The target was a protein from Photorhabdus luminescens subsp. laumondii TTO1 (genome segment 13/17), possibly a single domain of it.

Target sequence: MHISLPHWICEEDMQLFATRLKEAREARKMTQARLAELLNVDRRVYNRWERGASVPQLDAVVRIAQVLQSSLDSLVGLEPMTPPQIHNPRLQALVMQMDSLSDEDQQALIVLMDSLLKRSKMTQLLTS

Starting antibody Fv, numbered sequentially along each chain: VH: EVKLHQSGAELVNPGASVKISCKAPGYTPSYYTIEWVKQRPGHGLEWIGEIVMADGETNYNEKFKDKATFTADTSSNTAYMQLSSLTSDDSAVYYCAKQIDGYWGQGTTVTVSS VL: DIELTQSPSSMYASLGERVTITCKASQDDILYLNWFQQKPGKSPKTLIYHTDKLEDGVPSRFSGSGSGQDYSLIISSLEFEDMGIYYCLQLGATTGTFGGGTKLELK

All structures here were predicted, and every verdict on binding came from computed assessment of their interfaces rather than from measurement.

The first step combined heavy S30G and Y31F. Heavy Ser30 only grazed target Asn40, whereas heavy Tyr31 lay against target Val41, Val45, Trp49, Gln57 and Ala60 and hydrogen-bonded to the backbones of Asp42 and Gln57. Predicted affinity decreased, and the antibody could not be placed reliably. Losing the tyrosine hydroxyl or loosening the loop with glycine could each have been responsible.

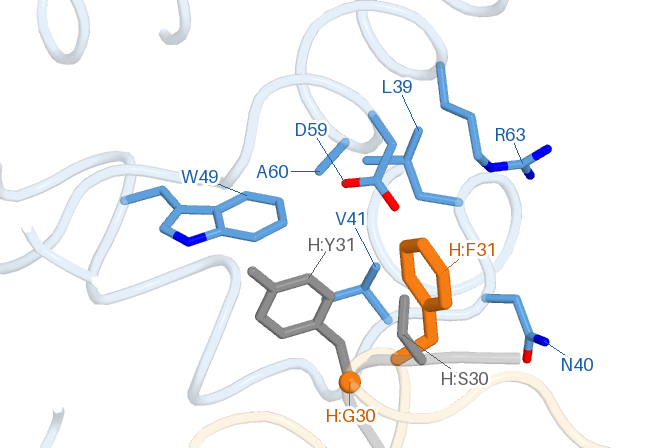
Heavy Y31F and S30G near target Asn40, Val41 and Trp49, with old side chains gray, new ones orange and target residues blue. In every panel, a dashed line is a polar contact in that particular model; the text counts only contacts that most of the models share.

Back on the starting baseline, heavy Y31V was paired with light Y32F, at a tyrosine that rested on target Arg43 and Arg44. The variant was less likely to bind, by the model, and had no dependable pose. Valine probably could not fill the space of the heavy-chain ring, although the light edit may have contributed.

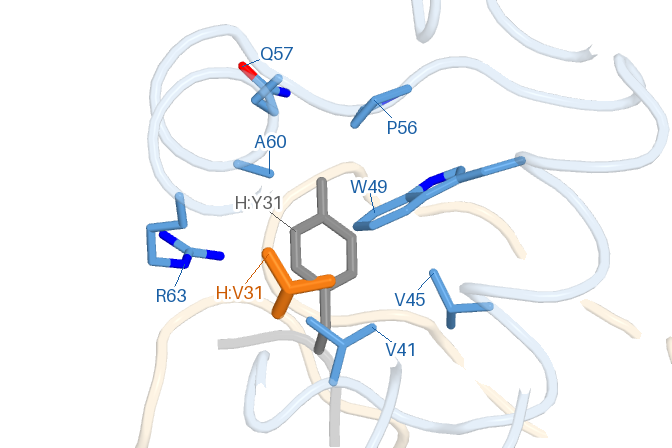
Heavy Y31V among target Val41, Val45, Trp49 and Gln57.

Heavy D101N changed a CDR-H3 aspartate with no consistent target contact. The modelled interface improved, and this became the baseline. Asn101 made no lasting contact either, but light Tyr32 gained a hydrogen bond to the backbone of target Arg43. Any benefit was presumably indirect.

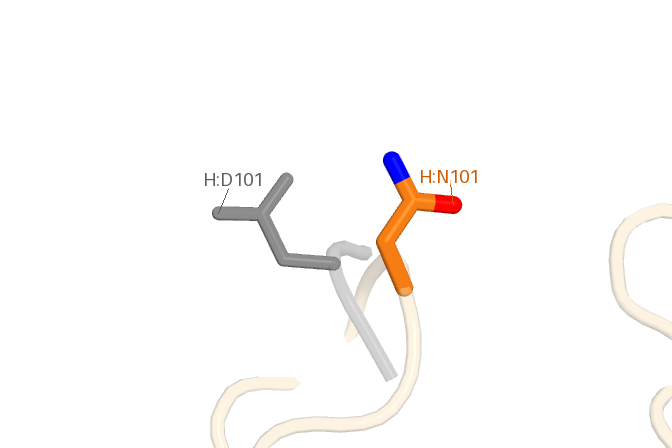
Heavy D101N, with no target residue near enough to draw.

Next came heavy D55G, at a residue that brushed target Gln57, and light I30E, at one without a regular partner. Predicted binding was essentially unchanged, so neither was kept. Heavy Gly55 still skimmed Gln57, light Glu30 found no partner, and light Leu31 and Tyr32 lost hydrogen bonds to target Arg43, apparently at little net cost.

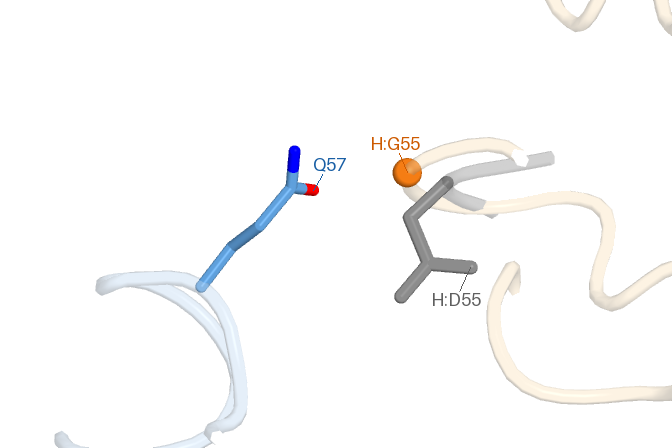
Heavy D55G beside target Gln57.

Light I30E was then tried with heavy I100E, where the isoleucine had only just reached target Asp42. Predicted affinity increased greatly, and both edits entered the baseline. Heavy Glu100 formed a salt bridge with target Arg43 and hydrogen-bonded to its backbone, while lying against the like-charged Asp42. Light Ala93 picked up target Arg51, and light Leu31 and Tyr32 again lost their bonds to Arg43. Since light Glu30 still engaged nothing, the new salt bridge was the likeliest explanation, though it was not tested alone.

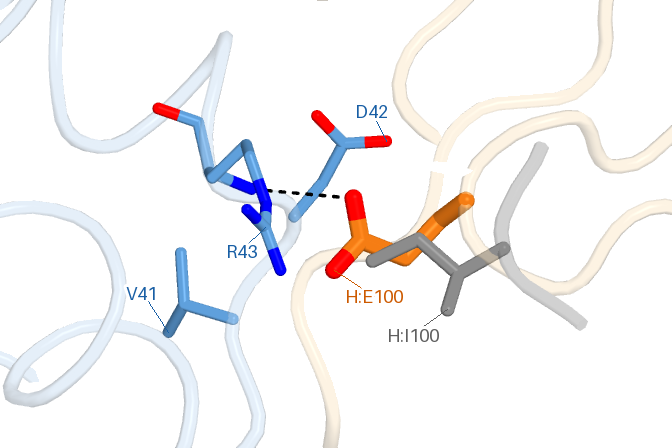
Heavy I100E with target Val41, Asp42 and Arg43.

Heavy S30Q and Y31V followed, replacing the serine at the edge of target Asn40 and the tyrosine seated against Val41, Val45 and Trp49. They were predicted to impair binding severely, and no trustworthy pose emerged. The result again suggested that a small branched side chain could not stand in for the tyrosine, with the glutamine's share unknown.

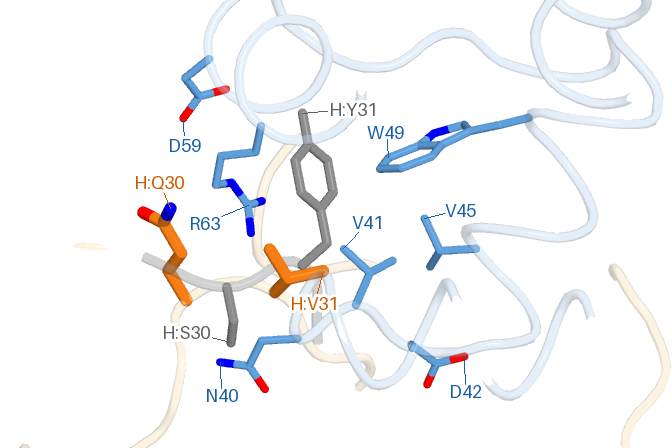
Heavy Y31V and S30Q, laid onto the earlier design's pose, near target Asn40, Val41, Val45 and Trp49.

Heavy A54M lengthened a side chain in marginal contact with target Gln57. The modelled interface was about as good as before, and the baseline stood. Methionine merely brushed target Gln57 and Asp59, probably burying too little surface to matter.

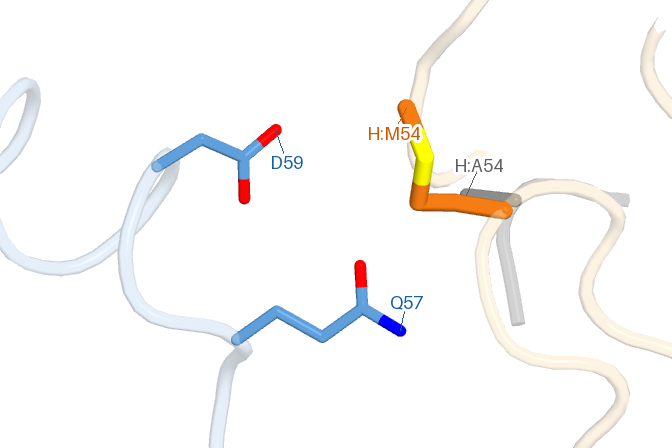
Heavy A54M near target Gln57 and Asp59.

In CDR-L3, light G92I and A93S altered residues whose backbones hydrogen-bonded to target Arg44 and Arg48, respectively; the alanine also leaned on Arg51. This design was predicted to bind more weakly and was dropped. The backbone bonds survived, and light Ser93 added a hydrogen bond to target Asn47 but no longer lay against Arg51. Heavy Tyr31 also lost its packing on target Val45, and light Leu31 on Arg44, so the larger side chains may have shifted the fit.

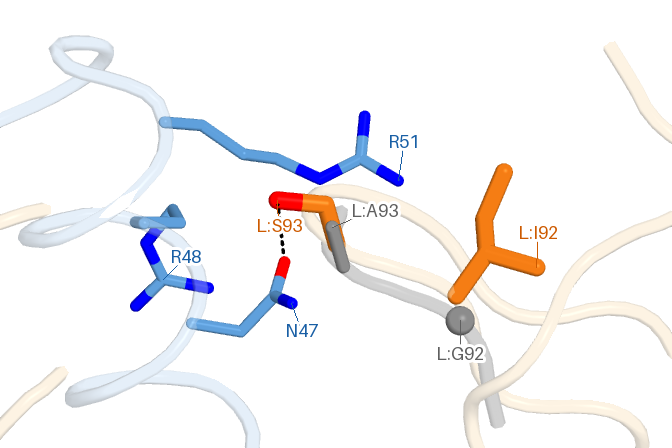
Light A93S and G92I alongside target Asn47, Arg48 and Arg51.

The next step joined heavy E57W to light L31Y. The glutamate had been salt-bridged to target Arg48, and the leucine had packed against target Arg44 and Asn47. The modelled interface deteriorated. Heavy Trp57 lay on Arg48 without balancing its charge, and light Tyr31 hydrogen-bonded to Asn47 but left Arg44. Heavy Glu50 also lost its bridge to Arg48, while heavy Glu100 and light His50 lost hydrogen bonds to target Arg43. Aromatic contact seemed a poor exchange for these polar pairings.

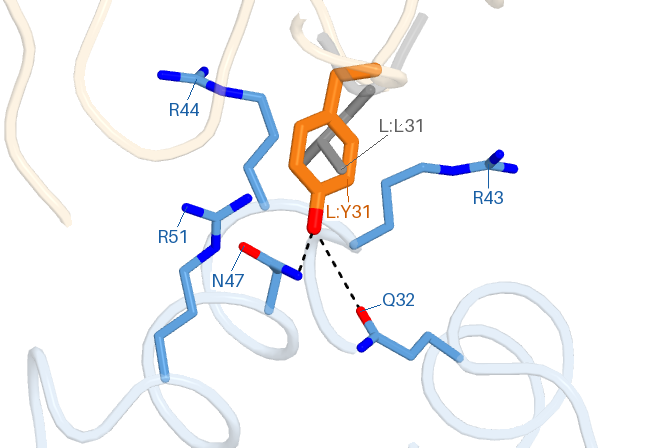
Light L31Y near target Arg43, Arg44, Asn47 and Arg51.

Heavy E100I restored isoleucine in place of the glutamate paired with target Arg43, while light A93D replaced the alanine beside target Arg48 and Arg51. By the model, the variant was far less likely to bind. Light Asp93 did bridge to both neighbouring arginines, but heavy Ile100 offered only packing on target Val41 and Asp42. The heavy Glu50 bridge to Arg48 and the light His50 bond to Arg43 also went. This supported a need for the acid at heavy 100, for which new salt bridges elsewhere did not appear to compensate.

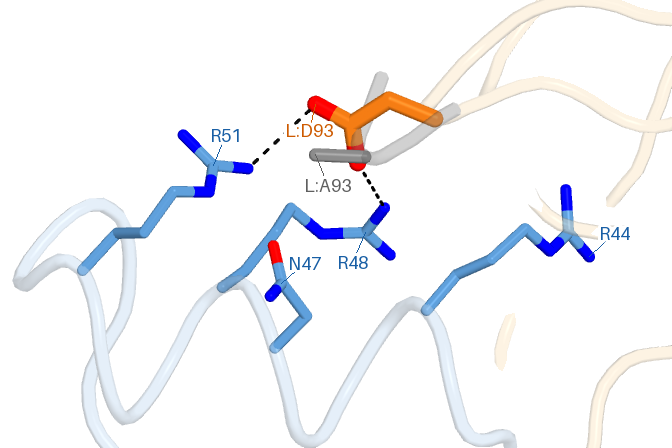
Light A93D among target Arg44, Asn47, Arg48 and Arg51.

Heavy P29E and light K53E both changed residues lacking a persistent target contact. The resulting design was predicted to bind more tightly and became the baseline. Heavy Glu29 settled against target Asn40, the backbones of heavy Thr28 and Ser30 hydrogen-bonded to that asparagine, and heavy Tyr31 gained a bond to target Asp59. Light Glu53 just reached target Arg43. Removing proline may have let CDR-H1 approach more closely, and removing lysine may have eased repulsion from Arg43; the two effects were not separated.

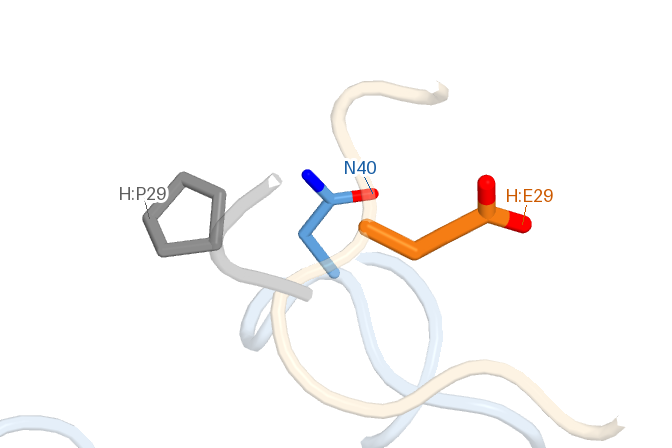
Heavy P29E beside target Asn40, with the old binder laid onto the new pose.

Further along CDR-H1, heavy Y32F and T33P replaced a tyrosine that grazed target Asp42 and a threonine that hydrogen-bonded to it. Predicted affinity decreased. Heavy Phe32 packed against target Asn40, Val41 and Asp42, heavy Pro33 against Asp42 and Val45, and light Glu53 formed a salt bridge to Arg43. However, the threonine's bond was gone, as was the hold of heavy residues 28 to 30 on Asn40. Proline may have reshaped the loop at the expense of those contacts.

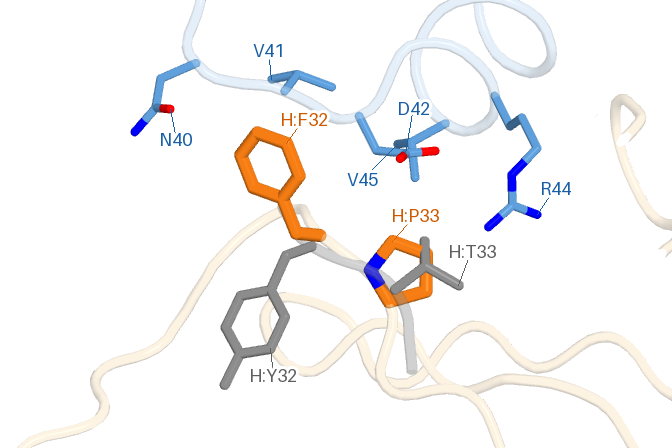
Heavy T33P and Y32F near target Asn40, Val41, Asp42 and Val45.

Light L31Y was revisited, now with heavy N59Q. The leucine sat on target Arg44 and Asn47, and the asparagine was at the fringe of target Arg48. The pair was predicted to impair binding. Light Tyr31 kept the leucine's packing and added a hydrogen bond to Asn47, while heavy Gln59 came to rest on Arg48. These contacts did not explain the decline.

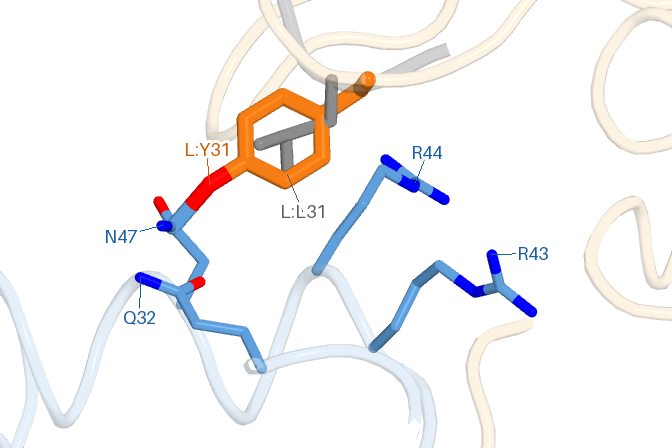
Light L31Y facing target Arg43, Arg44 and Asn47.

Heavy E57R reversed the charge of a partner of target Arg48, and light L31P replaced the same leucine over target Arg44 and Asn47. The modelled interface deteriorated sharply. Heavy Arg57 lay against target Ser54 instead, and light Pro31 had no stable contact. Charge repulsion and lost packing plausibly outweighed a new salt bridge between light Asp29 and target Arg51.

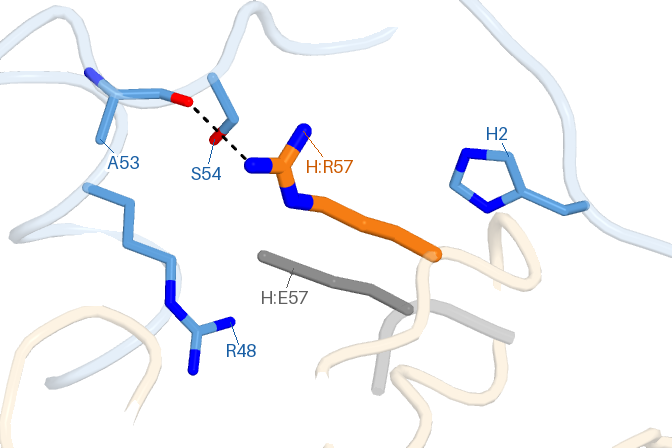
Heavy E57R near target Arg48, Ala53 and Ser54.

Heavy Y31D and E100R changed the tyrosine nestled against target Val41, Val45, Trp49 and Ala60 and the glutamate bridged to target Arg43. The variant was predicted to bind much more weakly, and its position on the target was unresolved. In the baseline pose, the aspartate would have met a largely nonpolar patch bordered by target Asp59, and the arginine would have faced Arg43, so either could have been costly.

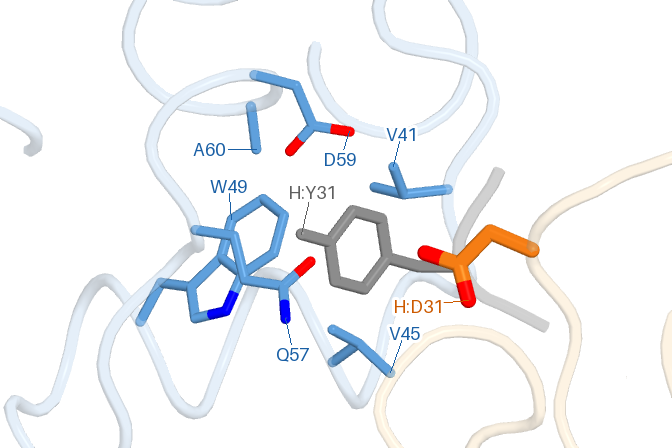
Heavy Y31D, laid onto the earlier design's pose, among target Val41, Val45, Trp49 and Asp59.

Heavy E50Y replaced a glutamate that formed salt bridges with both target Arg44 and Arg48. On its own, this edit made binding less likely, by the model. The tyrosine only packed on Arg44, and although heavy Thr33 gained a hydrogen bond there, heavy Tyr31 lost its bond to target Asp59. Most probably the ring could not replace a negative charge shared between the arginines.

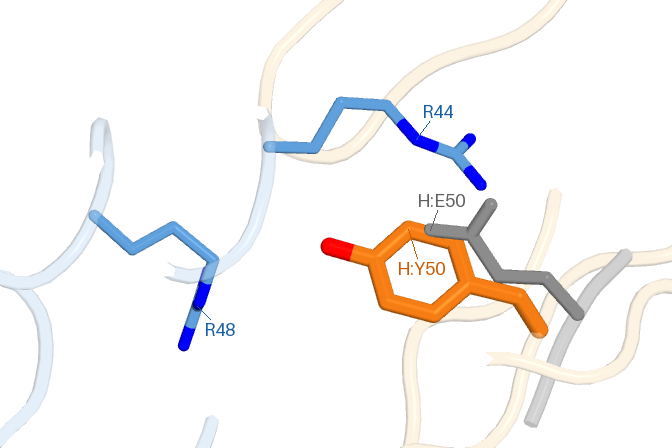
Heavy E50Y with target Arg44 and Arg48.

The best design overall carried heavy P29E, I100E and D101N with light I30E and K53E. It was predicted to bind much more tightly than the starting antibody, through a confidently modelled interface.

Final sequence: VH: EVKLHQSGAELVNPGASVKISCKAPGYTESYYTIEWVKQRPGHGLEWIGEIVMADGETNYNEKFKDKATFTADTSSNTAYMQLSSLTSDDSAVYYCAKQENGYWGQGTTVTVSS VL: DIELTQSPSSMYASLGERVTITCKASQDDELYLNWFQQKPGKSPKTLIYHTDELEDGVPSRFSGSGSGQDYSLIISSLEFEDMGIYYCLQLGATTGTFGGGTKLELK

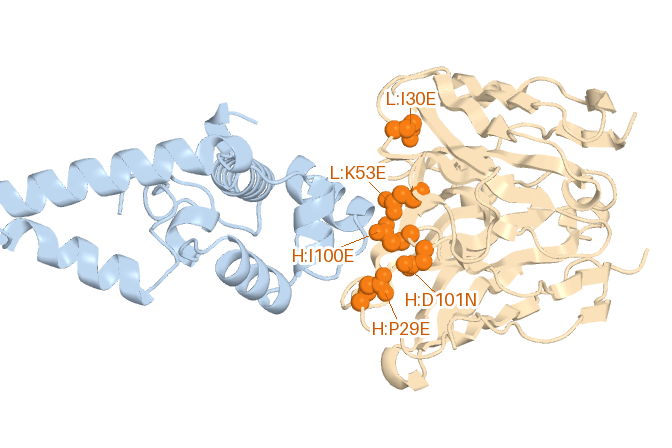
The whole final complex, with the target pale blue, the binder pale orange and side chains differing from the start as orange spheres.

Overall, the predictions favored well-placed acids against the target's arginine-rich helix: heavy Glu100 for Arg43, heavy Glu35 and Glu50 for Arg44, and heavy Glu50 and Glu57 for Arg48. They also favored tyrosine at heavy 31, with its ring on target Val41, Val45 and Trp49 and polar bonds to Gln57 and Asp59. Every variant that replaced it lost a reliable pose, although each carried a second edit.

Around these anchors, the models preferred a CDR-H1 able to hydrogen-bond to target Asn40 through its backbone, heavy Thr33 for target Asp42, neutral asparagine at heavy 101, leucine at light 31, and small residues at light 92 and 93 whose backbones met target Arg44 and Arg48. They argued against nonpolar, aromatic or positive replacements for the bridging glutamates, and against proline at heavy 33 or light 31, though most of that evidence came from paired edits. Peripheral edits at heavy 54 and 55 offered no predicted gain, and new contacts generally did not pay when established ones were lost.